Engineer: The target is the ferredoxin subunit of a non-heme iron oxygenase from Polaromonas: MNNDWIKAAEVSEVESDGTFGVELGGQEICLYKLDDGIYATDGKCTHGDAYLAQGFIVEGSLIECPLHEGTFDIKTGAPTGAPCSVALKCHKVKVTDGVIYIHLDR

The starting antibody Fv, numbered sequentially along each chain, is: VH: QVQLVQSGAEVKKPGASVKVSCKASGYTSDFYYMHWVRQAPGQGLEWMGEISLNSGKTNYNEKFKSRVTMTRDTSTSTVYMELSSLRSEDTAVYYCARSKLHTEPDLWGQGTTVTVSS VL: DIQMTQSPSSLSASVGDRVTITCRASQGIARLLAWYQQKPGKAPKLLIYSASRLKTGVPSRFSGSGSGTDFTFTISSLQPEDIATYYCQQYLGKPWTFGQGTKLEIK

Modelled complex:
Amino acid sequence: MNNDWIKAAEVSEVESDGTFGVELGGQEICLYKLDDGIYATDGKCTHGDAYLAQGFIVEGSLIECPLHEGTFDIKTGAPTGAPCSVALKCHKVKVTDGVIYIHLDR
Amino acid sequence: QVQLVQSGAEVKKPGASVKVSCKASGYTSDFYYMHWVRQAPGQGLEWMGEISLNSGKTNYNEKFKSRVTMTRDTSTSTVYMELSSLRSEDTAVYYCARSKLHTEPDLWGQGTTVTVSS
Amino acid sequence: DIQMTQSPSSLSASVGDRVTITCRASQGIARLLAWYQQKPGKAPKLLIYSASRLKTGVPSRFSGSGSGTDFTFTISSLQPEDIATYYCQQYLGKPWTFGQGTKLEIK
């Protein structure tokens, strides 16, 4: 086995429409609480040295980079606004008994 | 609901060390960082460094790096800051503060007064 | 290190006045600026983060604006309980740095 599901946070610790940055296994991860669930991506913007946990969720499902204002789709990692052009890695998420687990996509 | 409770005031002589504790009264998850910030009498706030509750990894302000050690005890939800080779200018109130990764502190301890005098 | 310069160092105002405090960063910090209120003998209390976002529970008379290097903190109608020292703080880079503070007194 086994899957490497790593505890990342408790659901109650992430504000609705909010971000939560964590470091797990030497990787920086950003968690997002959207209307329909919890999502995870790599924590750094692919365009530059920016941390997505410092950004804003806009339009309910996009994360805006704090330094360059480019955007990504939180659910897919796809860049959705310039200057962002390289997708974020997304990580699988499961929630069990109010605890957020992620499977790091290396 | 989480409170950060710090150890009591300390009086020290120059050259001594001080170790200040900061205990979470409720559960603080492994995902947070603890920071130490000091404030000399009548002065502003000065960031000393941080410790990851998850990994124990530290990042110190270069000004203090040779004299400061931060540690954590996950079993008691307590972090410690030790400052060695104390000087009179180290007289200050020392605060612990909690943050998420890369974001501003969202919770502060009550402060610990350290007085360094001969 | 990113240096934060606050202005003014102190000010006196009457209840009901509009109060403005400014903060300037020595280099661009985007919107990564927080404002704190500190009352005597107490720890700092976060009022505003991301330059303009109110922390939950903070009265709406407090506001912030700015981006890049120039930031403004405003109390729209000063109340007696607003006597405190106010600090800005950048969190773009470590070491985190604070402005020197603005002591607010009521006439």

Analyst: All structures and binding outcomes here are computer predictions, not measurements.

Engineer: How would leucine in place of heavy Phe31, aspartate in place of both heavy Asn54 and Leu101, and asparagine in place of light Arg53 change the interaction?

Analyst: They are predicted to weaken it greatly, so the starting design remains the baseline. There, heavy Phe31 rests against a target patch including Phe20 and Val22, and heavy Leu101 against target Gly21, Val22 and Glu28. The mutant cannot be placed reliably. Its aspartates might repel target Glu23 and Glu28, but no substitution can be singled out.

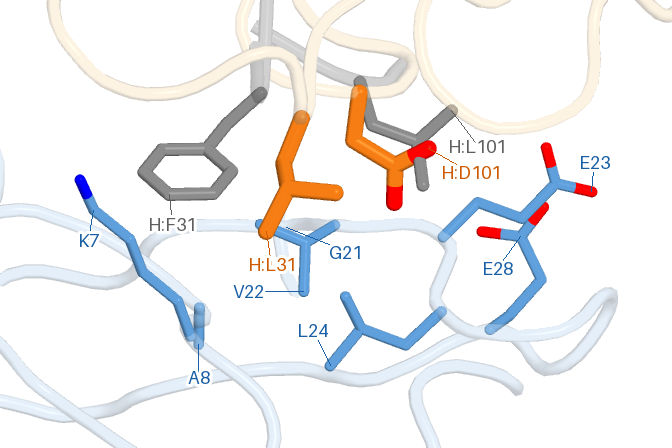
Leucine at heavy 31 and aspartate at heavy 101 near target Val22 and Glu28, with old side chains gray, new ones orange and target residues blue. Here and below, any dashes link polar atoms that lie close in one sampled model; the description keeps to bonds found in a majority of the models.

Engineer: Is the mutant with phenylalanine in place of heavy Tyr33 a weaker or stronger partner?

Analyst: Apparently neither, by prediction, and it is not kept. Tyrosine only grazes target Glu23, and phenylalanine makes no lasting contact. Heavy Ser29 also loses its hydrogen bond to target Glu13, at no evident cost.

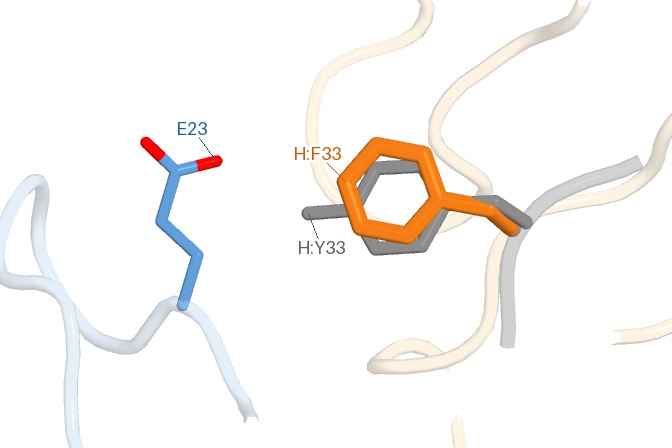
Phenylalanine in place of heavy Tyr33, with target Glu23.

Engineer: Does asparagine in place of light Leu32 enhance binding?

Analyst: No, predicted binding is essentially unaltered, so leucine stays. Both side chains lie against target Gln54. New contacts elsewhere, including a backbone hydrogen bond between heavy Leu101 and target Gly21, bring no clear benefit.

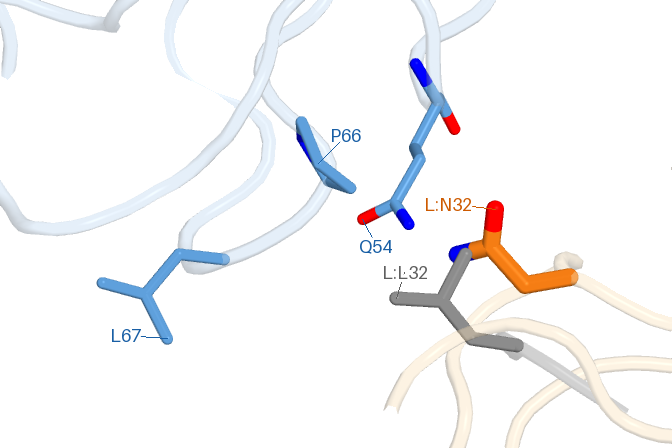
Asparagine in place of light Leu32, with target Gln54, Pro66 and Leu67.

Engineer: With glutamine in place of heavy Tyr33 and light Leu32, and asparagine in place of light Arg53 and Leu92, how well does the antibody bind?

Analyst: Probably less well than before, the predictions say, so the baseline holds. Light Gln32 adds a hydrogen bond to target Gln54, but light 53 and 92 give up their packing against target Phe56 and Leu67. Heavy Lys100 also loses its bond to the target's Glu13 backbone. Small polar side chains may cover those hydrophobic residues poorly.

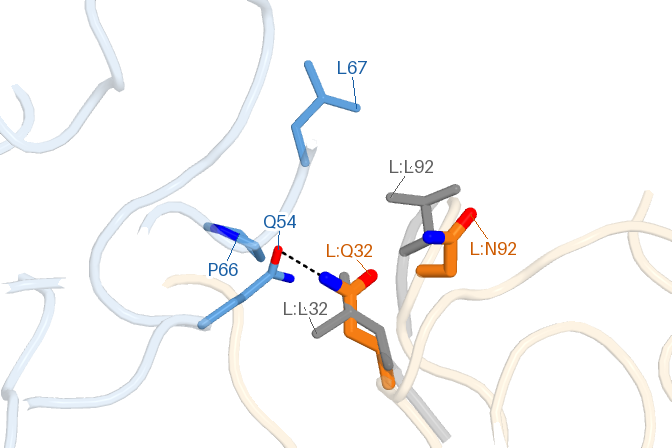
Glutamine at light 32 and asparagine at light 92, with target Gln54, Pro66 and Leu67.

Engineer: How would glutamine in place of heavy Phe31 change the interaction?

Analyst: It is expected to strengthen it, and this mutant becomes the baseline. Glutamine gives up the ring's contacts with target Lys7, Ala8 and Ala9, keeps those with Phe20 and Val22, and hydrogen-bonds to the Glu23 backbone. An amide can satisfy a backbone polar group as phenylalanine cannot, which may outweigh both the reduced packing and the loss of heavy Ser29's bond to target Glu13.

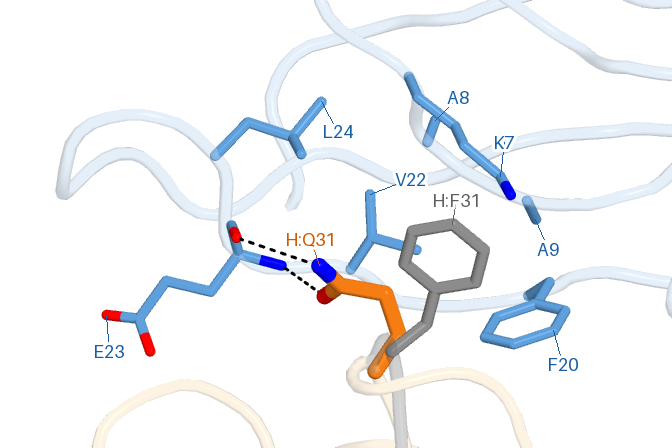
Glutamine in place of heavy Phe31, with target Phe20, Val22 and Glu23.

Engineer: Is the mutant with tryptophan in place of heavy Tyr32 and asparagine in place of heavy His102 a weaker or stronger partner?

Analyst: Weaker, it appears from the modelling, so neither is kept. Tryptophan preserves tyrosine's contacts with target Glu13 and Phe20. Asparagine still touches target Tyr51 and bonds through its backbone to Gln54, but loses histidine's hydrogen bond to Glu28 and its packing against Glu28 and Gln54. That suggests asparagine is too short, though tryptophan could also contribute.

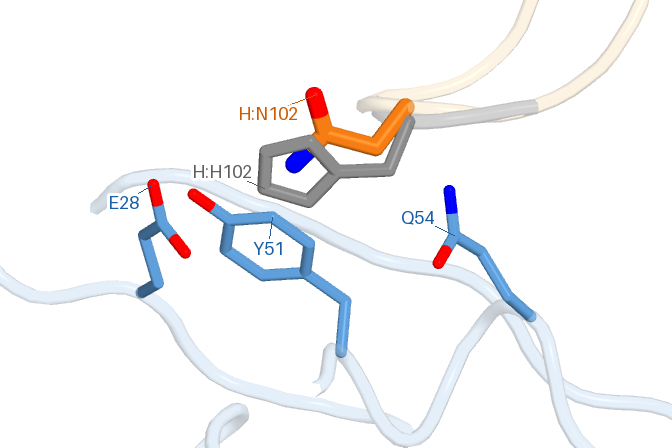
Asparagine in place of heavy His102, with target Glu28, Tyr51 and Gln54.

Engineer: Does a heavy chain with phenylalanine in place of Gln31, arginine in place of Leu101, and tyrosine in place of both His102 and Glu104 enhance binding?

Analyst: No, it reduces predicted binding, and the baseline stands. Heavy Arg101 forms salt bridges with target Glu23 and Glu28, heavy Tyr102 keeps histidine's contacts, and position 104 stays unengaged. However, heavy 31 and Asn54 lose their bonds to the target's Glu23 backbone, and heavy Tyr32 loses its bond to target Glu13 and its contact with Phe20. The salt bridges seemingly cannot compensate.

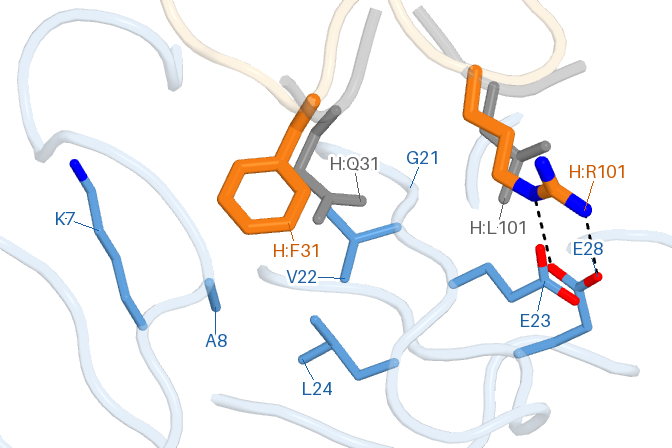
Phenylalanine at heavy 31 and arginine at heavy 101, with target Val22, Glu23 and Glu28.

Engineer: With isoleucine in place of heavy Asn54, how well does it bind?

Analyst: Probably about as well as before, as modelled, so the baseline is unchanged. Asparagine's hydrogen bond to the target's Glu23 backbone gives way to a glancing contact, suggesting that this bond is dispensable.

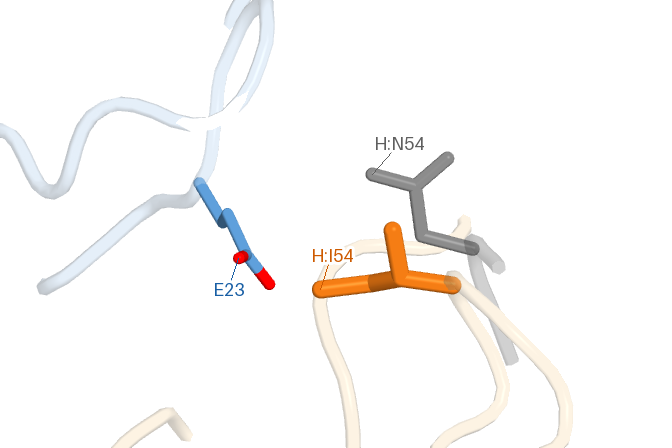
Isoleucine in place of heavy Asn54, with target Glu23.

Engineer: How would valine in place of light Ala30 change the interaction?

Analyst: It likely wouldn't change it, by prediction, so alanine stays. Alanine skims target Pro66 and Leu67, while the larger valine settles against Leu67, perhaps burying too little extra surface to matter.

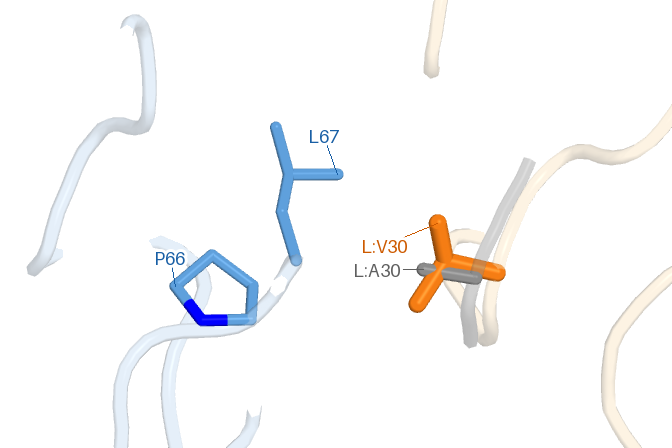
Valine in place of light Ala30, with target Pro66 and Leu67.

Engineer: Is the mutant with isoleucine in place of heavy Thr103 and tyrosine in place of heavy Glu104 a weaker or stronger partner?

Analyst: Stronger, the predictions indicate, and both join the baseline. Threonine only brushes target Ala53 and Gln54, whereas isoleucine fits against Gln54. Heavy Tyr33 gains a hydrogen bond to target Glu23, and the light Tyr91 backbone gains one to target Gln54. Neither residue at heavy 104 makes steady contact, but removing a negative charge may suit this acidic surface. Either substitution, or both, could be responsible.

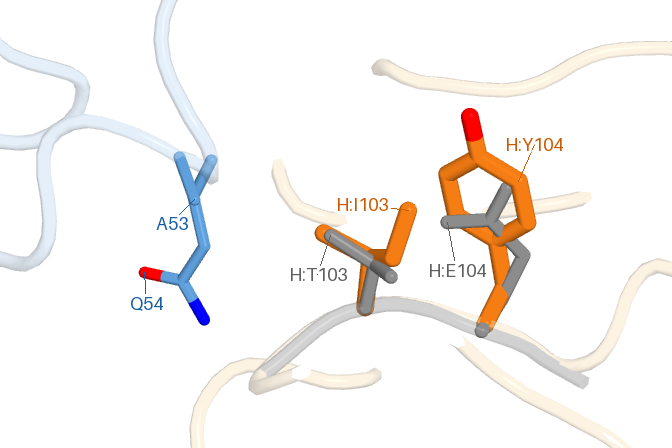
Isoleucine at heavy 103 and tyrosine at heavy 104, with target Ala53 and Gln54.

Engineer: Does tyrosine in place of light Trp96 enhance binding?

Analyst: No, computed binding is about the same, and tryptophan stays. Neither aromatic side chain consistently reaches the target.

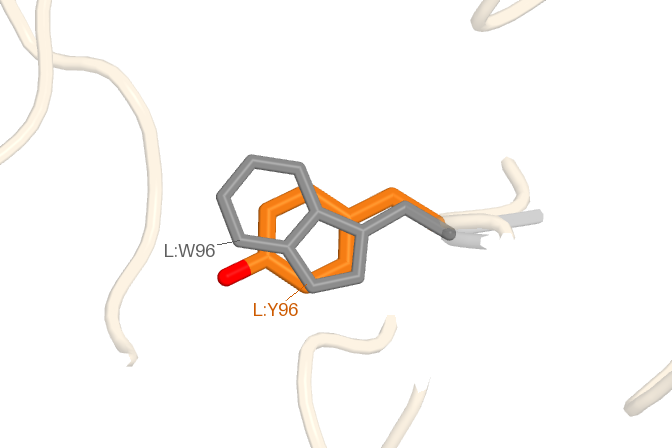
Tyrosine in place of light Trp96, with no target residue close enough to draw.

Engineer: With aspartate in place of heavy Tyr33, how well does it bind?

Analyst: It is expected to bind about as well as before, so the baseline holds. Tyrosine's hydrogen bond to target Glu23 disappears, and aspartate finds no partner. Heavy Tyr27 also loses packing against target Glu10, as do heavy Leu101 and His102 against target Glu28. The contacts do not explain why this costs so little.

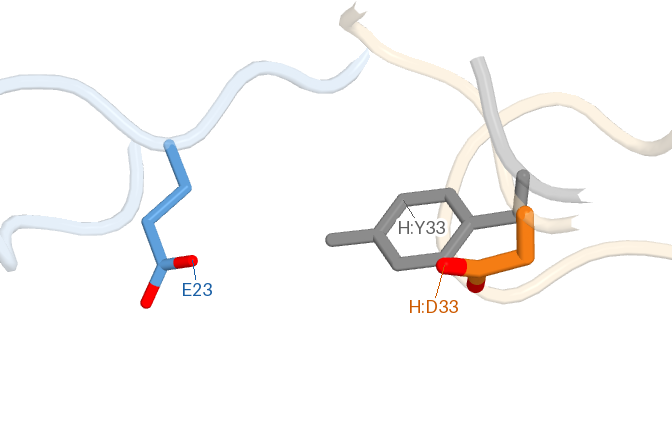
Aspartate in place of heavy Tyr33, with target Glu23.

Engineer: How would phenylalanine in place of heavy Tyr27, glutamate in place of heavy Lys100, leucine in place of light Arg31 and alanine in place of light Leu32 change the interaction?

Analyst: They would weaken it sharply, by prediction, and none is kept. In the baseline, heavy Lys100 bonds to the target's Glu13 backbone and leans on Phe20, while light Arg31 pairs with target Glu64. No dependable binding arrangement emerges for the mutant. Shifting toward negative charge beside an acidic target is a plausible cause, though the four effects cannot be separated.

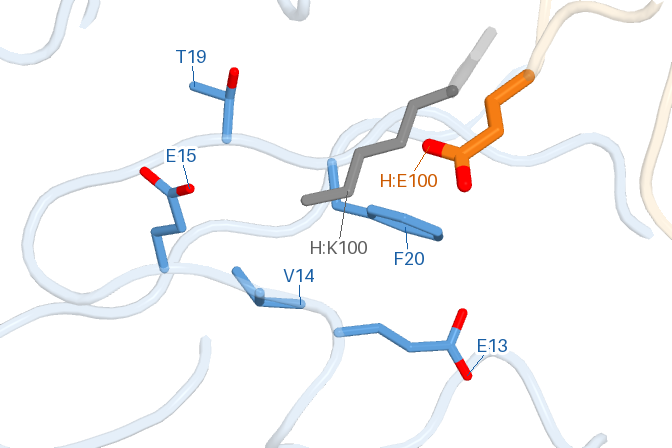
Glutamate in place of heavy Lys100, with target Glu13, Glu15 and Phe20.

Engineer: Is the mutant with tyrosine in place of heavy Gln31 and threonine in place of heavy Leu101 a weaker or stronger partner?

Analyst: Much weaker, it appears from the predictions, so both are dropped. Tyrosine bonds to target Glu13 but abandons Val22 and the Glu23 backbone. Threonine touches only target Gly21, where leucine also reaches Val22 and Glu28. Both positions thus let go of Val22, which may help explain the large loss.

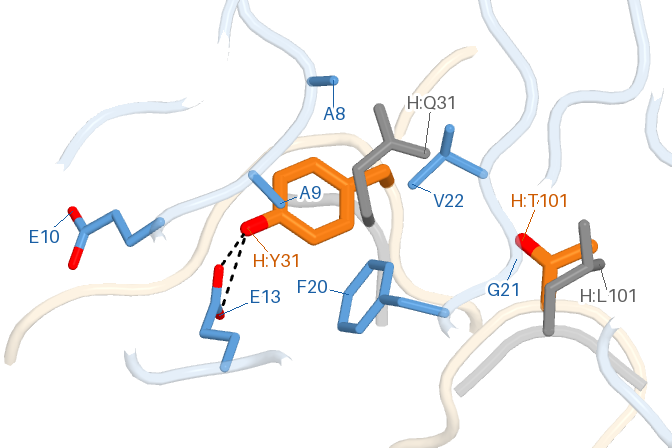
Tyrosine at heavy 31 and threonine at heavy 101, with target Glu13, Gly21 and Val22.

Engineer: Does a heavy chain with glycine in place of Ser29, aspartate in place of Tyr33, isoleucine in place of Asn54 and asparagine in place of Ser55 enhance binding?

Analyst: Yes, it enhances predicted binding, and all four enter the baseline. The contacts do not explain why. Heavy Gly29 merely grazes target Glu13, heavy Ile54 and Asn55 graze target Glu23, and heavy 33 and Lys100 lose their hydrogen bonds. Heavy Asp33 and Ile54 each make little difference alone, so the gain may come from the other two or from the combination.

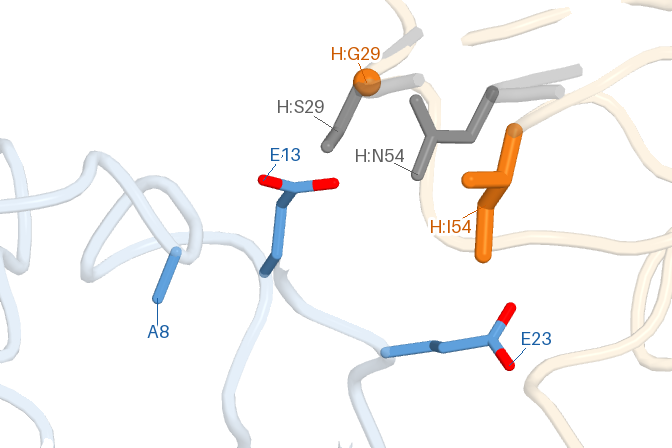
Glycine at heavy 29 and isoleucine at heavy 54, with target Ala8, Glu13 and Glu23.

Engineer: With leucine in place of light Arg31, how well does it bind?

Analyst: Probably about as well as before, as computed, so arginine stays. Its salt bridge, now with target Glu69, is exchanged for hydrophobic contact with target Phe56, possibly an even trade.

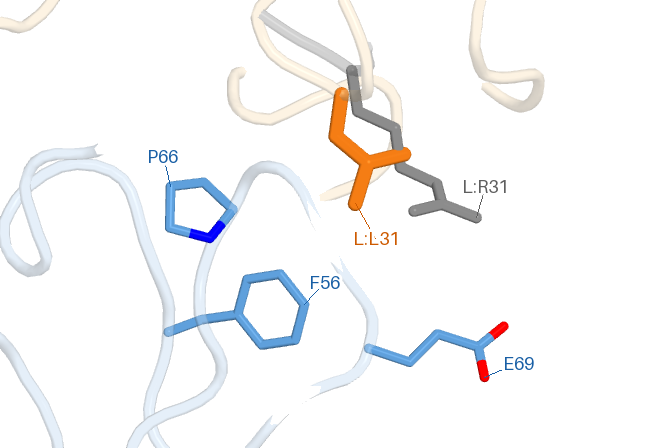
Leucine in place of light Arg31, with target Phe56, Pro66 and Glu69.

Engineer: Which design is best overall?

Analyst: The one carrying heavy Gly29, Gln31, Asp33, Ile54, Asn55, Ile103 and Tyr104, with the light chain unchanged. It has a confidently modelled interface and is predicted to bind far better than the start: VH: QVQLVQSGAEVKKPGASVKVSCKASGYTGDQYDMHWVRQAPGQGLEWMGEISLINGKTNYNEKFKSRVTMTRDTSTSTVYMELSSLRSEDTAVYYCARSKLHIYPDLWGQGTTVTVSS VL: DIQMTQSPSSLSASVGDRVTITCRASQGIARLLAWYQQKPGKAPKLLIYSASRLKTGVPSRFSGSGSGTDFTFTISSLQPEDIATYYCQQYLGKPWTFGQGTKLEIK

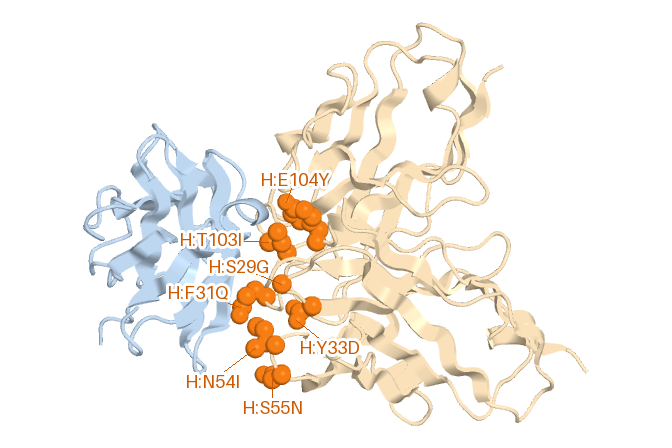
The final complex, with the target pale blue, the antibody pale orange and side chains that differ from the start as orange spheres.

Engineer: What does this target want from a binder?

Analyst: The predictions favor covering target Phe20, Gly21 and Val22 while hydrogen-bonding nearby. Glutamine at heavy 31 does both, and is the only substitution that helps when made alone. Heavy Tyr32, Lys100 and Leu101 complete that cover with an aromatic ring and aliphatic chains. Heavy 102 appears to need a polar ring that reaches target Glu28, Tyr51 and Gln54, and isoleucine at heavy 103 is favored together with tyrosine at 104. The light chain adds contacts with target Gln54, Phe56, Leu67 and Glu69, and tolerates the single substitutions at 30, 31 and 32.

The predictions disfavor combinations that put acids at heavy 100 or 101, shrink heavy 101 or 102, return an aromatic ring to heavy 31, or uncover target Phe56 and Leu67. Those warnings all rest on grouped substitutions, so no single change is established as the cause.